# An antibody Fv on the loops of a winged helix domain

The surface covered by this antibody Fv ran from helical patches on the target across a short loop and along the C-terminal tail, mixing charged side chains with small hydrophobic ones. The target was a winged helix-turn-helix domain-containing protein from Marinilabiliales. All structures and binding effects described here were computed, not measured.

Target sequence: MMEKITQSEQIKKHLESGGTITALSALQIFGCMRLAARISELRKKDHLPIASRTVTNGDKRFSEYYLQHNLKTV

Starting Fv: VH: EVQLQQSGAELVKPGASVKLSCTASGFSLTSYTIHWVKQRPEKGLEWIGRIDPKNGNTKYDPKFQDKATITADTSSNTAYLQLSSLTSEDTAVYYCAGAKYNIFVYWGQGTTLTVSS VL: DIQMTQSPASLSASVGETVTITCRASGNINSRVAWYQQKQGKSPQLLVYNANFLEDGVPSRFSGSGSGTQYSLKINSLQPEDFGSYYCQHTLNEPLTFGGGTKLEIK

A model of the two together, with the target as the first chain:
């Protein structure tokens, strides 16, 4: 009965709710191992205005993704 | 095939009101926000306002706040633009558009409104 | 409110040339810009969104660029079907506004 949703759709709903996401949190929350690929899909297929910023943890640099400003619901 | 089909051309007198329609086929109206855009020759494109068909919430450019009323009927998959107190300045082509994140992905074919005495 | 200033207002070019149309926003729009093509007698059609993403079905000779307040639409190797009017639009917040348009004519 419940519709199966993709990792891209799960991530889309997370971003639309105001959440942010990194490769680590994508793995932890959604089991997503290829966040950059999911972000590319969302930008191209859903017109999602996803921005990124660089965050650091020690010497490592990561991308953190979020929707550009407060977006209206569909 | 996905499209927005608009109602036919209108010839109306000053002071009257008119209601233009925009019907979605091939997709649900609730998948998009529905926007209305005015185009006069030499004046380019002007955003009138929009409706979110899921909840009925509207927003208008202030210059159209007292001119336009946007509604939607999800059961008929149709959005409407009502224009009141018509003057010659309302003579234009009116487009509806389906938007994702304010990006106008689908456009109707346009409805020509002529206001003439 | 954000205003979009588009230039040039008209442009004559030959088939095979490369042209660039620009838009300046009155404030930072964070790449929230779309570009539309309107051929004579037709409705506008989306070309580019979020500054540099090409809508499906749009030829690769079209590209968008820019950041902050300055954005451009580039058309490489013009074809006869590319003549018409072009509009930018910011998508940042309401009210939405369009640039004044650029009429691209064959020389």
């Amino acid at each position: 009965m419940m519709e199966k949703i993709t990792q891209s759709e799960q991530i889309k709903k997370h971003l639309e709710s105001g959440g942010t996401i990194t490769a680590l949190s994508a793995l932890q929350i959604f089991g997503c191992m290829r966040l950059a690929a999911r972000i590319s899909e969302l930008r191209k297929k859903d017109h999602l205005p996803i921005a990124s910023r660089t965050v650091t943890n020690g010497d490592k640099r990561f991308s953190e993704y979020y929707l550009q400003h407060n977006l209206k619901t569909v | 095939e996905v499209q927005l089909q608009q109602s036919g051309a209108e010839l109306v007198k000053p002071g009257a009101s008119v209601k233009l329609s925009c019907t979605a086929s091939g997709f649900s109206l609730t998948s998009y926000t529905i926007h209305w855009v005015k185009q006069r020759p030499e004046k380019g494109l002007e955003w009138i306002g929009r409706i979110d068909p899921k909840n009925g919430n509207t927003k208008y450019d202030p210059k159209f706040q007292d001119k336009a009323t946007i509604t939607a009927d999800t059961s008929s998959n149709t959005a409407y633009l009502q224009l009141s107190s018509l003057t010659s300045e309302d003579t234009a082509v009116y487009y509806c558009a389906g938007a994702k994140y304010n990006i106008f992905v689908y456009w109707g074919q346009g409805t020509t409104l002529t206001v003439s005495s | 409110d954000i205003q979009m200033t588009q230039s040039p207002a008209s442009l004559s070019a030959s088939v095979g040339e490369t042209v660039t149309i620009t838009c300046r926003a009155s404030g930072n729009i964070n790449s929230r810009v779309a570009w539309y093509q309107q051929k004579q007698g037709k409705s506008p059609q989306l070309l580019v969104y979020n500054a540099n993403f090409l809508e499906d079905g749009v030829p690769s000779r079209f590209s968008g660029s820019g950041s902050g307040t300055q954005y451009s639409l580039k058309i490489n190797s013009l074809q006869p079907e590319d003549f018409g009017s072009y509009y930018c639009q910011h998508t940042l917040n309401e009210p939405l506004t369009f640039g004044g348009g650029t009429k691209l004519e064959i020389k």

Binder residues carry H: for the heavy chain or L: for the light, numbered sequentially along each chain. Unprefixed residues, such as histidine H47, belong to the target. Each round mutated the best design so far, called the reference.

At the start, H:Y101 hydrogen-bonded to E16 and rested against L48, P49 and L71. H:V105, L:Y49, L:N50 and L:E55 surrounded H47, while L:F53 lay over R43 and K44, and L:R32 met P49 and Q68.

## CDR-H2 and the contacts around H47

Round 1 tried H:D52S, which ranked about level with the starting design. Neither aspartate nor serine kept a consistent hold on the target from this CDR-H2 position, so removing the charge had little to disturb. The aspartate stayed.

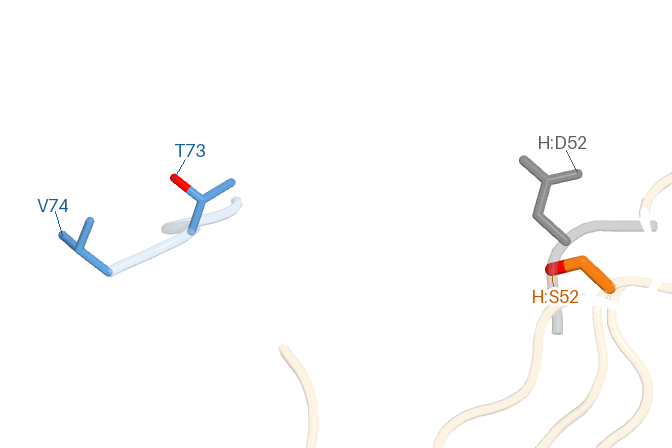
H:D52S near target T73 and V74, with the old side chain gray, the new one orange and target residues blue. These views use one predicted model apiece and draw its polar contacts as dashes; only those that persist from model to model count as bonds in the text.

Round 2 combined H:Y101I with L:E55G and was predicted to weaken binding. Isoleucine could not supply the tyrosine's hydrogen bond to E16, nor glycine the glutamate's bond to H47. The variant had no reliable placement on the target, and the blame could not be divided between the mutations. Both were dropped.

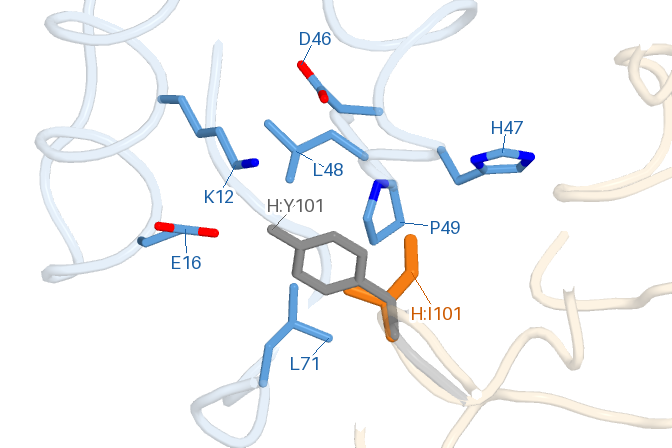
H:Y101I laid onto the earlier design's pose, with target K12, E16, D46, H47, L48, P49 and L71.

With L:F53L in round 3, the modelled interface improved. The CDR-L2 phenylalanine had covered R43 and K44, whereas leucine touched only R43. Elsewhere, H:K100 and L:R32 gained hydrogen bonds to the backbone of K45 and Q68 respectively, and L:N50 lost its bond to the H47 backbone. The benefit may have come from this resettling. The variant became the reference.

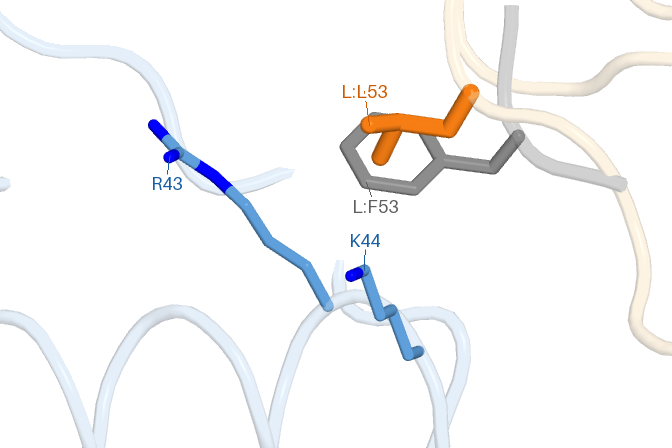
L:F53L beside target R43 and K44.

Round 4 paired H:R50Y with H:V105L and ranked better. In CDR-H2, tyrosine grazed K72 where arginine had made no lasting contact, removing a positive charge near that lysine. In CDR-H3, leucine lay against H47 as valine had. H:I103 lost its packing with H47, and H:K100 its bond to K45. Either mutation could have driven the gain, and both were kept.

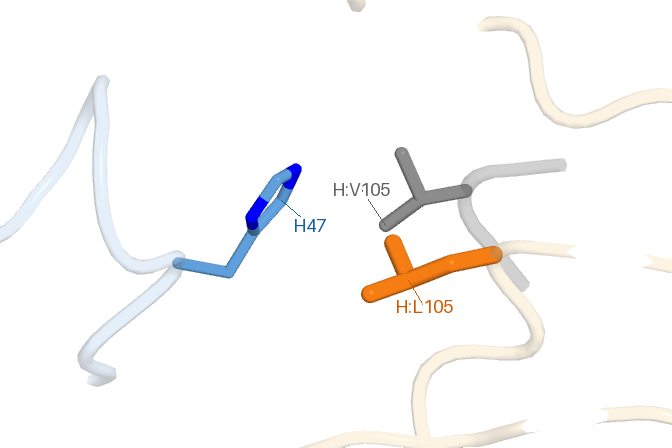
H:V105L next to target H47.

## CDR-H1, CDR-L1 and the target's tail

The calculation favored round 5's mutation, H:T33S. Threonine had made no persistent contact, but serine, smaller by a methyl group, sat against V74. H:Y50 settled onto K72, H:N102 hydrogen-bonded to it, and H:Y101 gained packing with L71. Meanwhile H:Y101 let go of E16 and H69, and L:N30 of Q68. The smaller residue plausibly gave the tail room to lie closer, and it joined the reference.

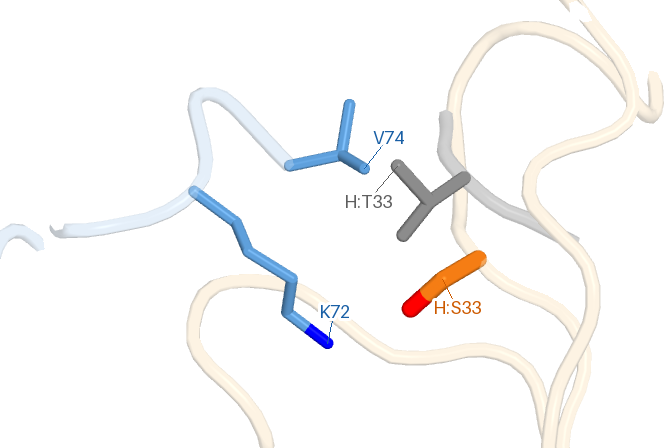
H:T33S with target K72 and V74.

Round 6 introduced L:N30L, which was inferior by the score. Leucine reached Q68, where the CDR-L1 asparagine no longer had a stable contact, but H:Y50 came away from K72. A hydrophobic group beside a polar glutamine may have offered too little in exchange. Asparagine was retained.

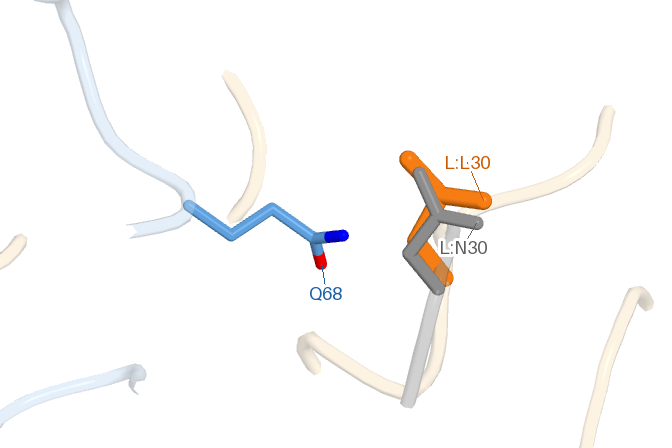
L:N30L beside target Q68.

## CDR-L2 and CDR-H3 along the H47–P49 loop

In round 7, L:E55G on its own was predicted to weaken binding greatly. Glycine removed the carboxylate that had hydrogen-bonded to H47, and the complex could no longer be modelled with confidence. This suggested that the bond was an important anchor, although glycine might also have loosened CDR-L2. The glutamate stayed.

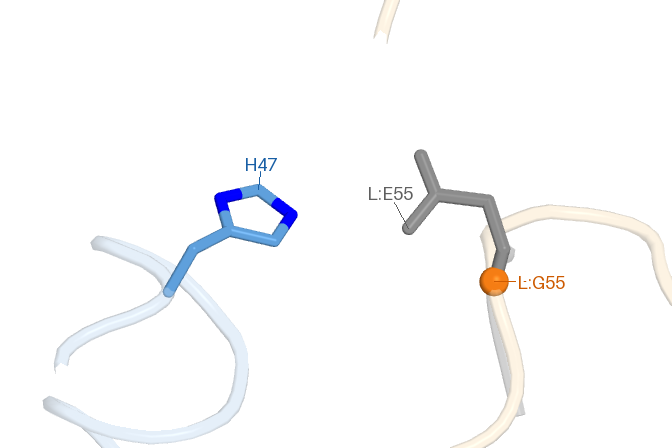
L:E55G near target H47.

H:Y101R, in round 8, ranked far worse. The tyrosine had nestled among H47, L48, P49, L71 and T73, and with arginine no dependable binding arrangement emerged. A flexible, charged side chain was probably a poor substitute for a flat ring in these largely nonpolar surroundings. It was discarded.

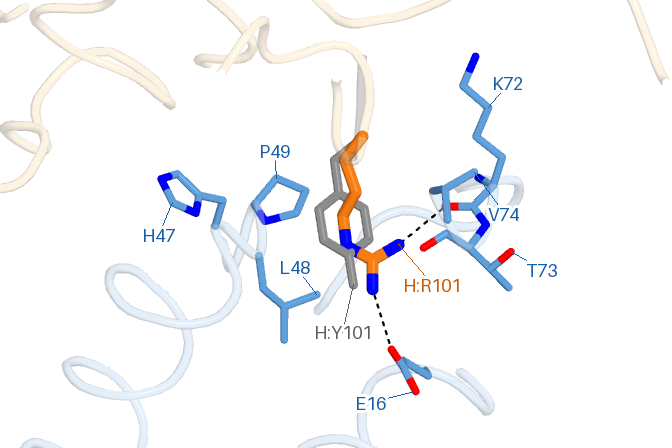
H:Y101R among target E16, H47, L48, P49, K72, T73 and V74.

Round 9 brought H:L105P together with L:L92V, and the modelled interface deteriorated sharply. H:L105 had leaned on H47, and the backbone of L:L92 in CDR-L3 had hydrogen-bonded to Q68. The variant's position on the target was uncertain. Proline restricts the backbone and valine branches close to it, so either could have distorted its loop. Neither was kept.

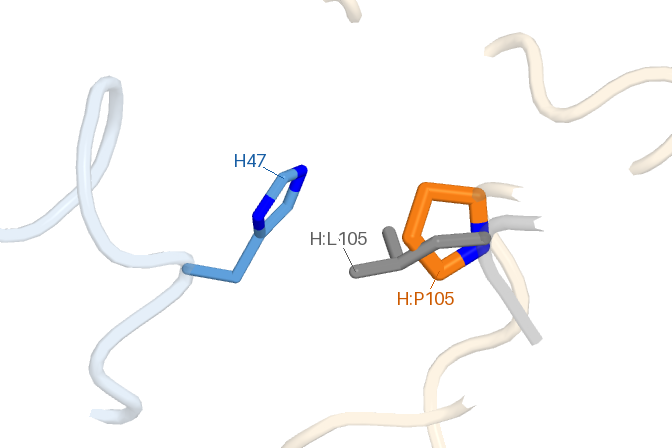
H:L105P near target H47.

Round 10 made the subtler change H:L105I, which the calculation disfavored. Both isomers touched H47, so the contacts did not explain the difference. Leucine, which branches farther from the backbone, may simply have fitted better, and it remained.

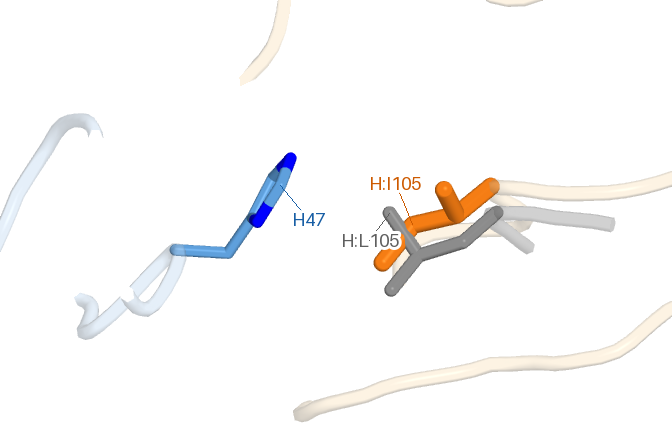
H:L105I against target H47.

The reversal L:L53F in round 11 left the score essentially unchanged. Phenylalanine again covered K44 as well as R43. H:Y101 regained its bond to E16 and made a backbone hydrogen bond with T73, while L:N50 recovered the H47 backbone. These additions brought no net gain, and leucine's earlier advantage apparently depended on the rest of the design. The reference kept leucine.

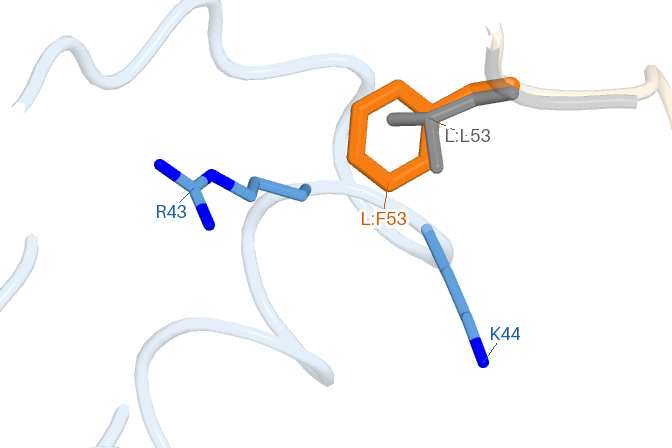
L:L53F beside target R43 and K44.

## The heavy-chain loops between H47 and V74

Round 12 tested H:N102G, and it was superior by the score. The CDR-H3 asparagine had hydrogen-bonded to K72, whereas glycine only brushed L71. K72 also lost its packing with H:Y50 and its salt bridge with L:E94, and H:Y101 left L71. In return, H:S33 and H:Y50 closed on T73, and H:D52 hydrogen-bonded to it. Removing the side chain seemed to let the tail settle differently, with T73 cradled by CDR-H1 and CDR-H2. Glycine was carried forward.

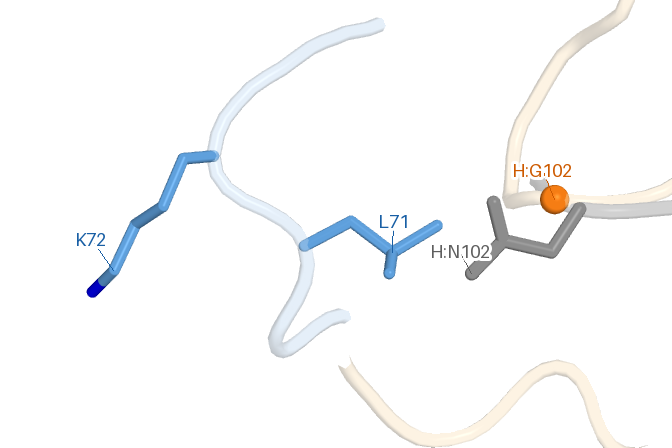
H:N102G with target L71 and K72.

Round 13 joined H:Y101K to L:L53M, and the pair ranked far worse. Lysine replaced the tyrosine's hydrogen bond to E16, present again in this reference, with a salt bridge. It kept L48, P49, H69 and the backbone bond with V74, and added packing with V74, but lost H47. Methionine only skimmed R43 and K44, where leucine had rested on R43.

L:N50 regained the H47 backbone, while H:D52 lost packing with T73 and L:L96 with L71. Losing the ring was a plausible cause, given round 8, but methionine's share could not be separated. Both mutations were rejected.

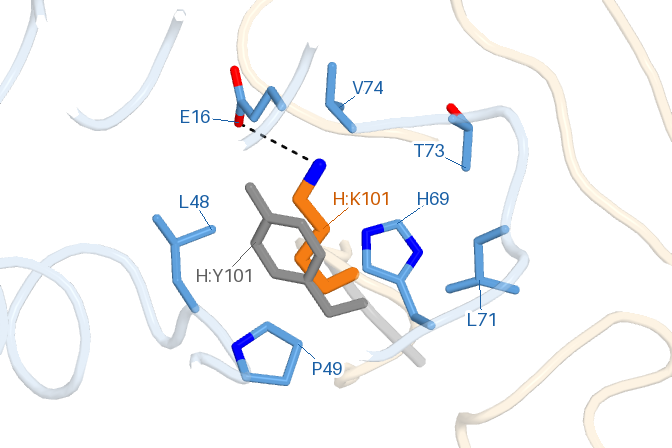
H:Y101K among target E16, L48, P49, H69, L71, T73 and V74.

With H:I103L in round 14, the modelled interface neither improved nor deteriorated appreciably. Leucine made fuller contact with H47 than isoleucine's glancing touch, but the histidine already had several partners and perhaps gained little from another. Isoleucine stayed.

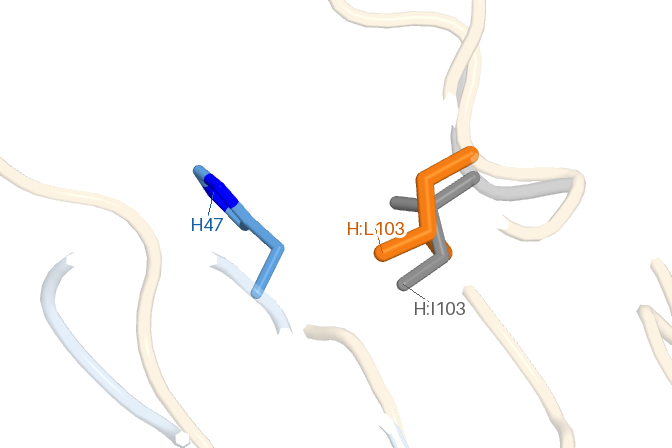
H:I103L next to target H47.

Round 15's H:Y50T was predicted to weaken binding. Tyrosine had lain against T73, which the shorter threonine scarcely reached. H:S33 also lost its packing with T73, and H:D52 its hydrogen bond. A new bond from H:S33 to the V74 backbone, contact between L:E94 and K72, and relief of a like-charge approach between H:K100 and K12 did not compensate. The ring probably helped seat the tail, and it was retained.

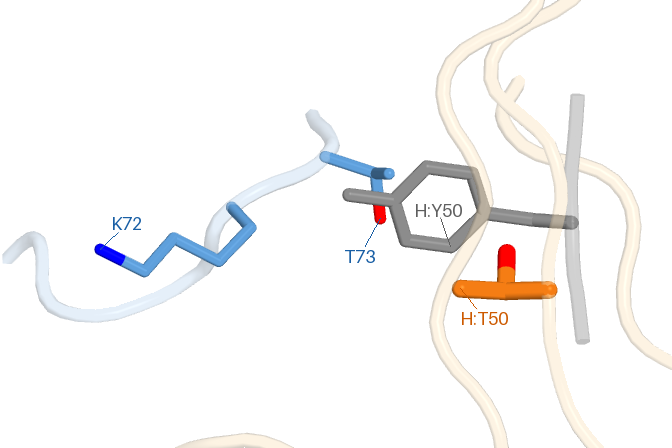
H:Y50T with target K72 and T73.

## The whole interface

The best design was the reference from round 12, carrying H:T33S, H:R50Y, H:N102G, H:V105L and L:F53L. It ranked far better than the start, and its interface was modelled with confidence.

Final Fv: VH: EVQLQQSGAELVKPGASVKLSCTASGFSLTSYSIHWVKQRPEKGLEWIGYIDPKNGNTKYDPKFQDKATITADTSSNTAYLQLSSLTSEDTAVYYCAGAKYGIFLYWGQGTTLTVSS VL: DIQMTQSPASLSASVGETVTITCRASGNINSRVAWYQQKQGKSPQLLVYNANLLEDGVPSRFSGSGSGTQYSLKINSLQPEDFGSYYCQHTLNEPLTFGGGTKLEIK

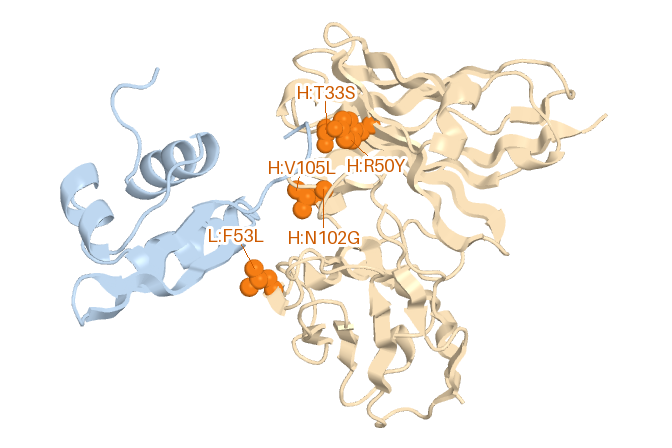
The final complex, with the target pale blue, the binder pale orange and side chains that differ from the start shown as orange spheres.

On the target's short loop, the predictions favored surrounding H47 with both polar and nonpolar partners. L:E55 supplied a hydrogen bond, H:L105 supplied packing, and the framework residue L:Y49 touched the histidine while bonding to the backbone of R43 and K44. Tyrosine suited H:101, where it spanned H47, L48, P49 and H69 and reached E16. Beside R43, L:53 accommodated either leucine or phenylalanine.

Along the tail, the predictions favored room and a fitted seat for T73: small residues at H:33 and H:102, and tyrosine at H:50. H:D52 hydrogen-bonded to T73 in the final model, though it was tested only before that bond formed. L:R32 held Q68, L:E94 and L:L96 met L71, and H:K59 lay against K72.

The calculation argued against stripping the side chain from L:55, putting arginine at H:101, shortening H:50 to threonine, and placing isoleucine at H:105 or leucine at L:30. Isoleucine or lysine at H:101 and proline at H:105 were also suspect, though tested only alongside other mutations. An added contact alone was a poor guide, and the favored designs appeared to be those that gave the tail room while keeping H47 held.